Scientist: What surface does this 67-residue minibinder cover on the bacterial toxin YoeB?

The target sequence is: MQISFTPEAWEDYLYWQKFDKKMLRRINELIKDAMHEPFSGKGKPEPLKFELQGYWSRRLDQEHRLVYKVLDDSLMIIAARFHYNRLNSKN

The starting binder is: DELIIYVRIYLRVARANINNAKKARKLLKRAKKLAKKIPDDKEEVQRALDDAEMIEEAVEAAEEASQ

Folding the sequences together gives this model.
Amino acid sequence: MQISFTPEAWEDYLYWQKFDKKMLRRINELIKDAMHEPFSGKGKPEPLKFELQGYWSRRLDQEHRLVYKVLDDSLMIIAARFHYNRLNSKN
Amino acid sequence: DELIIYVRIYLRVARANINNAKKARKLLKRAKKLAKKIPDDKEEVQRALDDAEMIEEAVEAAEEASQ
Repeated sequence: MQISFTPEAWEDYLYWQKFDKKMLRRINELIKDAMHEPFSGKGKPEPLKFELQGYWSRRLDQEHRLVYKVLDDSLMIIAARFHYNRLNSKN
Repeated sequence: DELIIYVRIYLRVARANINNAKKARKLLKRAKKLAKKIPDDKEEVQRALDDAEMIEEAVEAAEEASQ
């Protein structure tokens, strides 16, 4: 199974690599788990609904999600960080 | 809060579908509808609405380039 990142998702990944190794390890753990079993496992995998059908979300923490689309032979990572959706807008 | 998280997800998926104007616009409409339900964080809501507008402009540009 192959993995790809949208440009924005790649910037999310690089952000965590630079600023929070614990979060990066969490992201890597969830990606590895999703590549093995896309629909179940760690991070409370949730199928997204309605217009987001075909996309999945796993919890990184209270405010961040790993969002991916499941394709025939690959995962496409859409998001791993939300800049401005923190509860208090601290960053 | 779950609402702002879903608004951000819709925006990210819309941006990932910029070359499918019908799908992108539907996702943008949904994001804006959800953002209206968030009562108390004007900055985050306004930032999300600004992002939605930028994505809408990118969709229009991509649509024109394909003509």

Colleague: It covers several strands and their neighbouring loops, plus the edge of a helix. The target's L48, L52, V67 and F82 form a hydrophobic patch, with acidic E8, D12 and E51 and basic R65 around it. Binder helix 1 lies across the patch, helix 2 meets target E51, and helix 3 reaches target Y84. All the structures and effects on binding discussed here are computational predictions, with nothing measured.

Scientist: The starting design is our baseline until a substitution improves on it. Following V13L in the first round, how does binding compare?

Colleague: It is predicted to be far worse. In helix 1, V13 rests against target L52 and Y55. Leucine keeps Y55 but trades L52 for I78, and several contacts elsewhere rearrange. Both side chains are hydrophobic, so the likely problem is fit: the longer leucine may disturb how the helix sits. V13 stays.

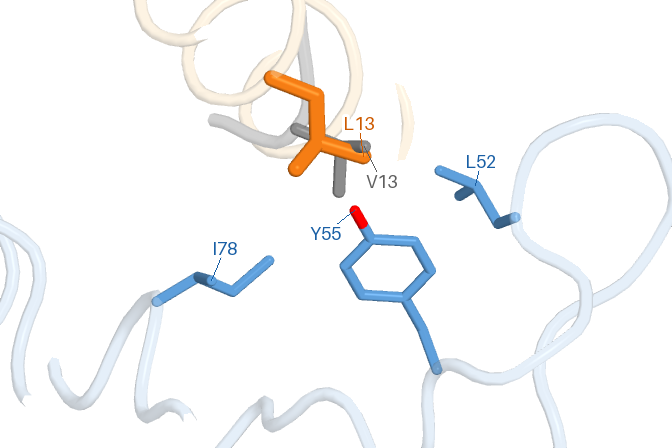
V13L beside target L52, Y55 and I78, with the old side chain gray, the new one orange and target residues blue. Only one of the repeated predictions is pictured each time, with dashes for its possible hydrogen bonds; the text counts only contacts that most of the models share.

Scientist: Is R12H a gain, a loss or a wash?

Colleague: A predicted loss. From helix 1, R12 lies against target E8 and A79, forms a salt bridge with D12, and hydrogen-bonds to the backbone of I78 and R81. Histidine only packs against A79 and F82. Being shorter and mostly uncharged, it probably cannot sustain that polar network.

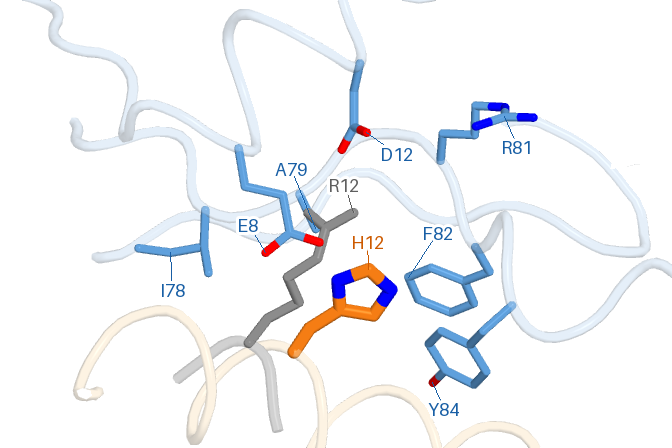
R12H among target E8, D12, I78, A79, R81 and F82.

Scientist: Does the binder hold the target better with K26R?

Colleague: No, the prediction is about the same. Lysine and arginine both lean on target E51 from helix 2. Each offers a long, positive side chain beside an acidic one, which may make them interchangeable here. The baseline keeps K26.

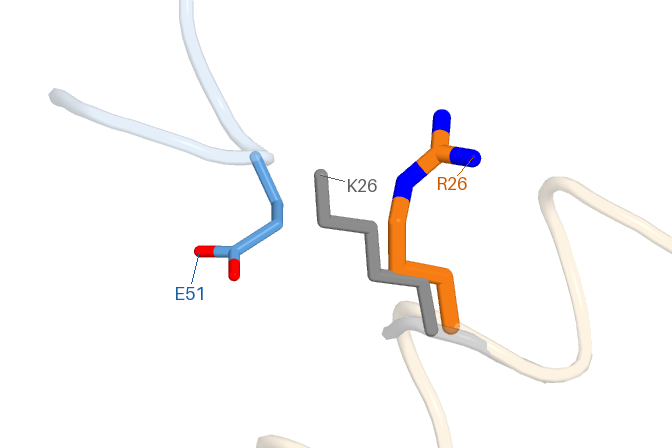
K26R next to target E51.

Scientist: Describe how the L27R variant binds compared with the baseline.

Colleague: It is expected to bind more weakly. L27, also in helix 2, packs against target E51, whereas arginine hydrogen-bonds to that residue's backbone. Binder Y6 also loses its hydrogen bond to target E46, and binder K23 moves away from target K69. A positive charge near E51 sounds attractive, but no salt bridge appears, and leucine's nonpolar packing may be worth more than the new bond.

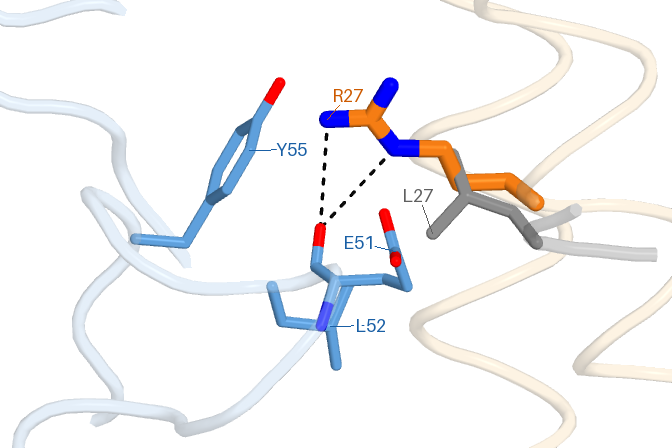
L27R with target E51, L52 and Y55.

Scientist: Following I9L, how does the binder compare?

Colleague: Its computed binding is far worse. I9 extends from helix 1 into the hydrophobic patch, touching target L48, L52, V67 and F82. Leucine loses F82, the whole binder shifts, and binder I5 comes away from target R65. The two side chains are the same size but branch differently, which suggests that this site is sensitive to shape.

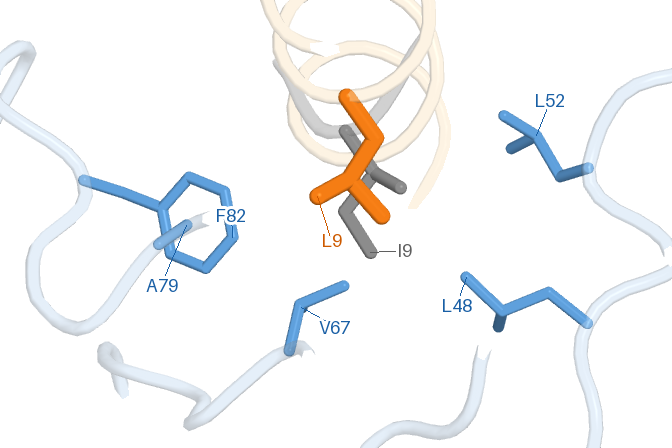
I9L against target L48, L52, V67 and F82.

Scientist: A quick check on D1L: gain, loss or wash?

Colleague: A wash, as modelled. D1, at the binder's tip just before helix 1, makes no consistent contact with the target. Leucine reaches target R65, and binder I5 picks up target F82, but binder R12 loses its bond to the backbone of target R81. These small changes may offset each other, and D1 stays.

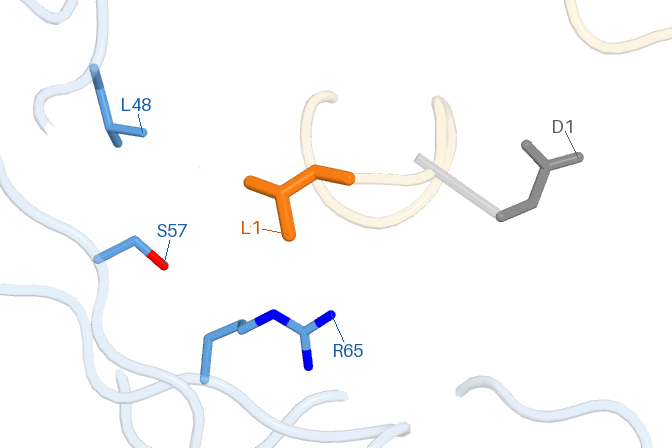
D1L near target L48, S57 and R65, with the old binder laid onto the new pose.

Scientist: Does I9Y make it bind better?

Colleague: No, predicted binding is about the same. Tyrosine keeps target L48, V67 and F82, gives up L52, and adds packing against S57 and R65 with a hydrogen bond to S57. Nearby, binder Y6 moves from target E46 and L48 to L52. So a larger residue can fit where leucine fares badly, perhaps because its reach and hydroxyl earn compensating contacts. The baseline retains I9.

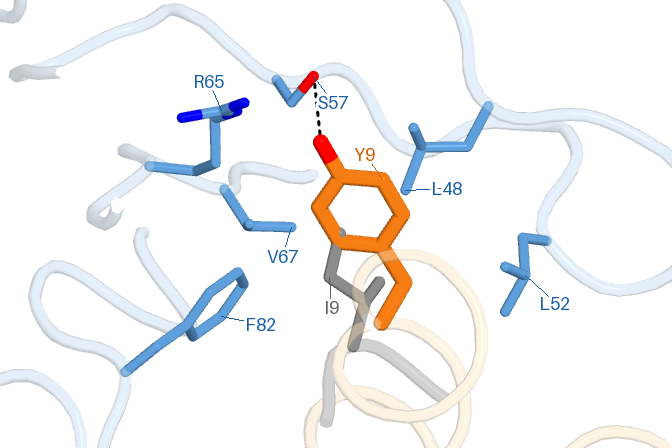
I9Y among target L48, L52, S57, R65, V67 and F82.

Scientist: How does the I5T variant bind, relative to the baseline?

Colleague: Much as the baseline does, by the prediction. Both residues sit against target R65 from helix 1. Threonine is smaller and more polar but branches close to the backbone as isoleucine does, which seems enough for this contact. It isn't carried forward.

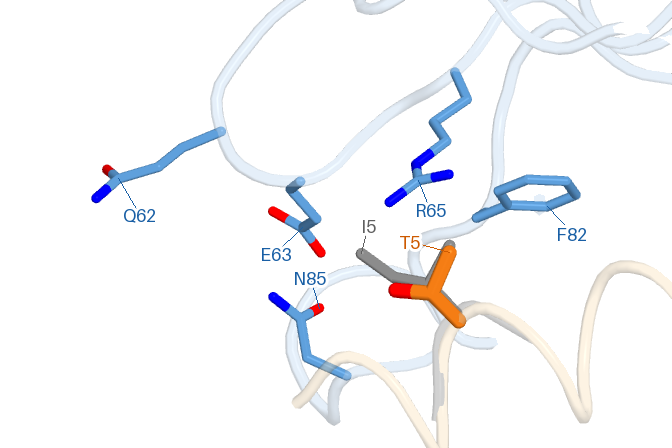
I5T with target R65 and nearby Q62, E63, F82 and N85.

Scientist: And how does binding compare after N17W?

Colleague: It is predicted to be comparable. N17 in helix 1 hydrogen-bonds to target Y55, and tryptophan, whose ring carries a donor, does too. Binder R12 also gains contact with target F82. The extra bulk appears to be tolerated without finding useful packing of its own, so N17 remains.

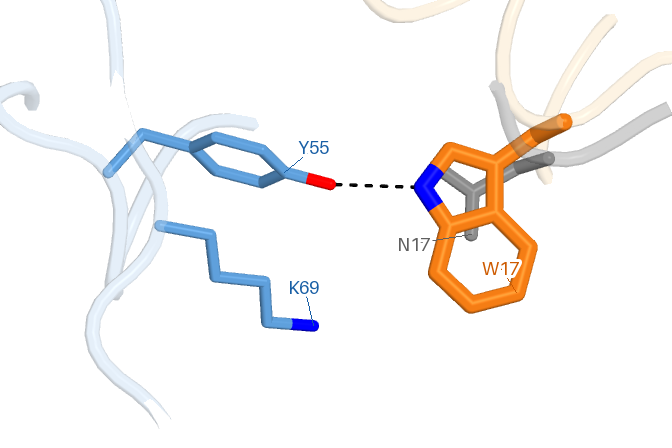
N17W beside target Y55 and K69.

Scientist: What about R47G: gain, loss or wash?

Colleague: A predicted gain, and it becomes the baseline. R47 in helix 3 lies against target Y84, while glycine only grazes N85. Losing that packing doesn't explain an improvement. Removing a bulky, charged side chain might let this target loop settle more comfortably against the helix, but that is conjecture.

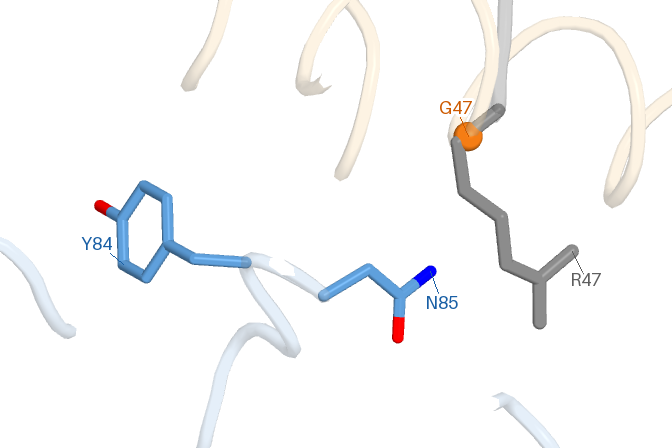
R47G near target Y84 and N85.

Scientist: With R47G in place, does I9L improve binding?

Colleague: No, it is computed to be far worse. In this round leucine holds target V67 and F82 but loses L48 and L52. Binder I5 swings from target R65 to F82 and Y84, and binder R8 loses F82. Again, leucine seems unable to span the patch as isoleucine does.

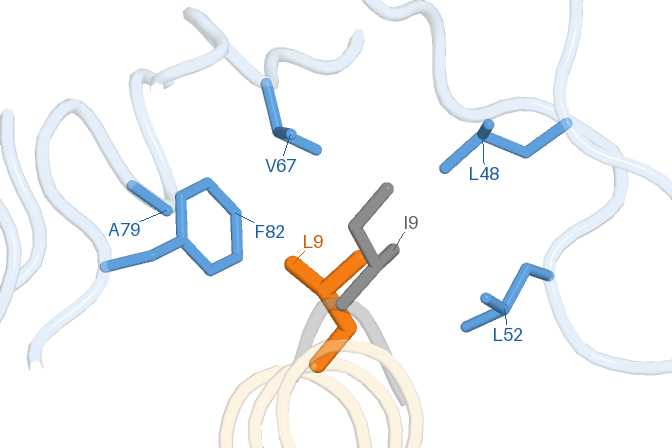
I9L in the R47G background, with target L48, L52, V67 and F82.

Scientist: Describe how the E44K variant compares with the baseline.

Colleague: It is predicted to bind more tightly, so the baseline is now E44K/R47G. In the preceding design, E44 of helix 3 touches target Y84 and forms a salt bridge with R86. Lysine keeps Y84 and loses the bridge, so the direct contacts don't account for the gain. A change in the helix's charge balance could contribute. Either way, a modelled salt bridge isn't always worth preserving.

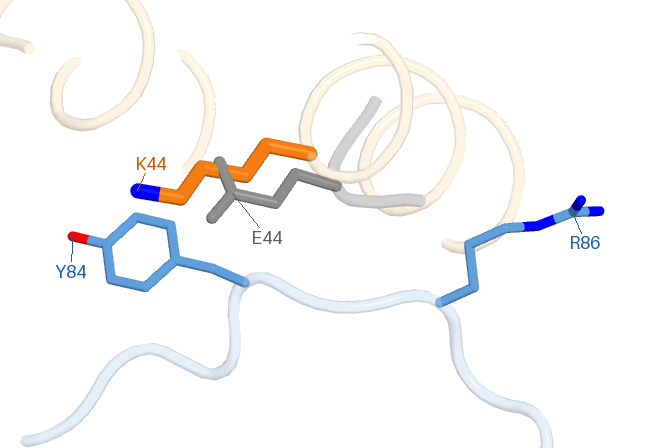
E44K beside target Y84 and R86.

Scientist: Following I9L on this baseline, how does the binder fare?

Colleague: Predicted binding is once more far worse. Leucine keeps target L52, V67 and F82 but misses L48, while binder I5 gains F82. The missing contact varies between backgrounds, so no single one explains the penalty. Leucine's shape looks like the common cause, and I9 stays.

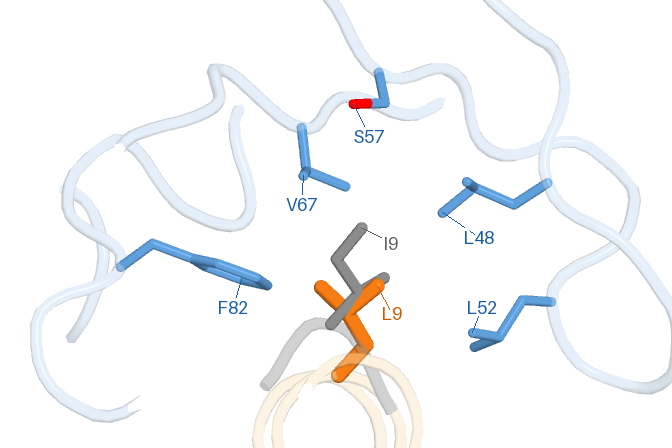
I9L in the E44K/R47G background, with target L48, L52, V67 and F82.

Scientist: Would you call R8Q a gain, a loss or a wash?

Colleague: A computed wash. In this baseline, R8 of helix 1 rests on target F82 and Y84 and hydrogen-bonds to the backbone of H83. Glutamine does all of that too, with some reshuffling of neighbouring contacts. Reach and hydrogen bonding therefore seem to matter more here than charge. R8 is retained.

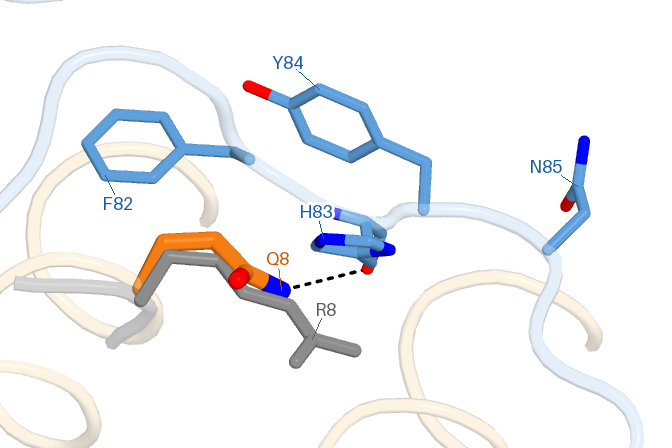
R8Q along target F82, H83, Y84 and N85.

Scientist: Does the binder do better with D51W?

Colleague: No, it is expected to bind worse. D51 in helix 3 touches target L87. Tryptophan adds packing against H83 and Y84 and a hydrogen bond to the backbone of N85. However, binder I4 loses target Y84, binder Y6 loses target L48, and binder R8 loses its bond to target H83. The big ring may win its contacts at helix 1's expense.

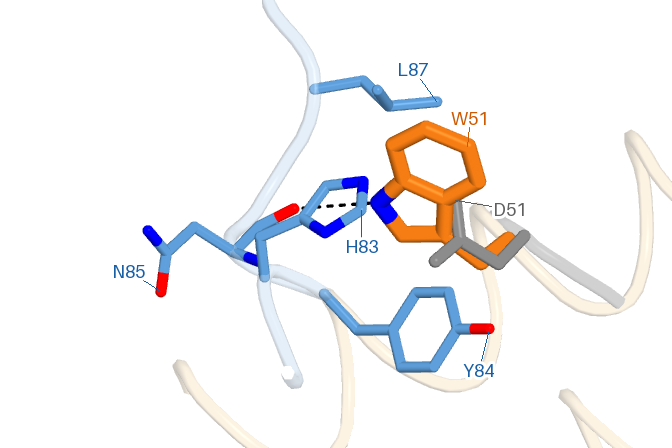
D51W with target H83, Y84, N85 and L87.

Scientist: Tell me how the Y6D variant binds next to the baseline.

Colleague: About equally well, in the prediction. Y6 in helix 1 hydrogen-bonds to target E46 and packs against L48, whereas aspartate has no lasting contact. Binder I9 also loses target L48 and L52. In return, binder L27 reaches target L52, and binder R12 adds F82 and a bond to the backbone of target E8. Those gains may compensate, which shows why lost contacts alone are a poor guide. Y6 stays.

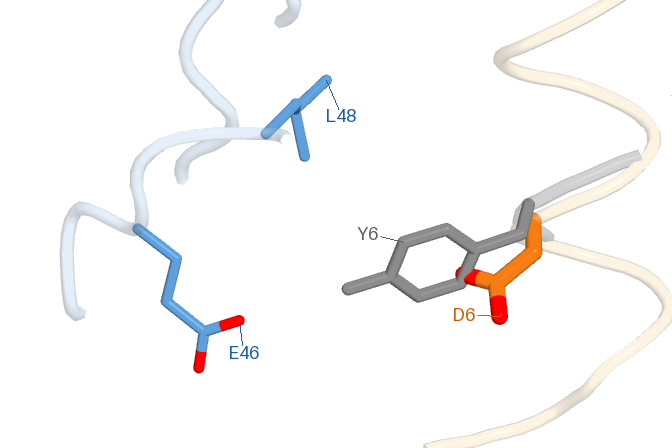
Y6D near target E46 and L48.

Scientist: Following R12G, how does binding compare?

Colleague: It is predicted to be far worse. Glycine merely brushes target I78. Gone are the salt bridge to D12, the backbone bonds to I78 and R81, and the packing against E8 and A79. Glycine may also loosen helix 1. Together with R12H, this points to arginine's polar network as an anchor, with histidine's remaining packing perhaps softening its loss.

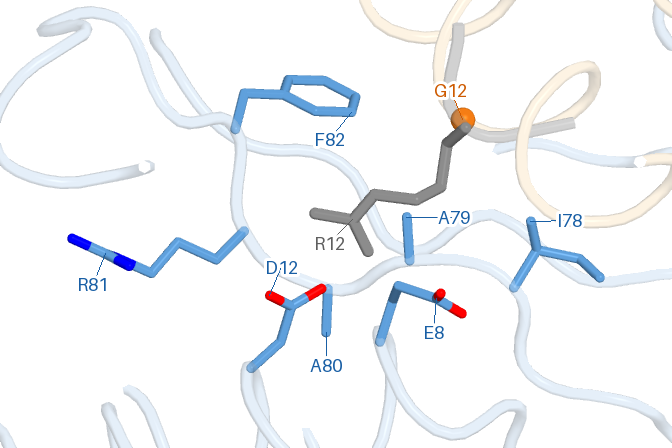
R12G among target E8, D12, I78, A79 and R81.

Scientist: Which design comes out best overall?

Colleague: E44K/R47G, whose predicted binding is far better than the starting design's. Both substitutions lie in helix 3.

Its sequence is: DELIIYVRIYLRVARANINNAKKARKLLKRAKKLAKKIPDDKEKVQGALDDAEMIEEAVEAAEEASQ

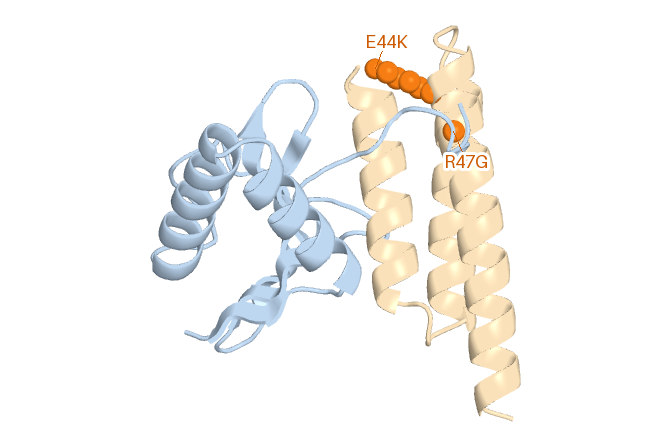
The whole final complex, with the target pale blue, the binder pale orange and the E44K/R47G substitutions as orange spheres.

Scientist: So what does this target want from a binder?

Colleague: The predictions favor a helix anchored by I9, R12 and V13. Binder position 9 needs a close fit to the target's hydrophobic patch: isoleucine works and tyrosine is tolerated. Position 12 calls for arginine's reach, charge and hydrogen bonds, directed at target D12 and the nearby backbone. Position 13 prefers compact valine against target L52 and Y55, and in helix 2, leucine suits position 27 beside target E51.

Binder positions 1, 5, 6, 8, 17 and 26 accept the substitutions tried with little predicted change. Near target Y84, the predictions favor glycine at binder position 47 and, alongside it, lysine at 44, though the reasons are uncertain. They argue against leucine at 9 or 13, histidine or glycine at 12, arginine at 27, and tryptophan at 51, where added bulk appears to cost helix 1 some of its contacts.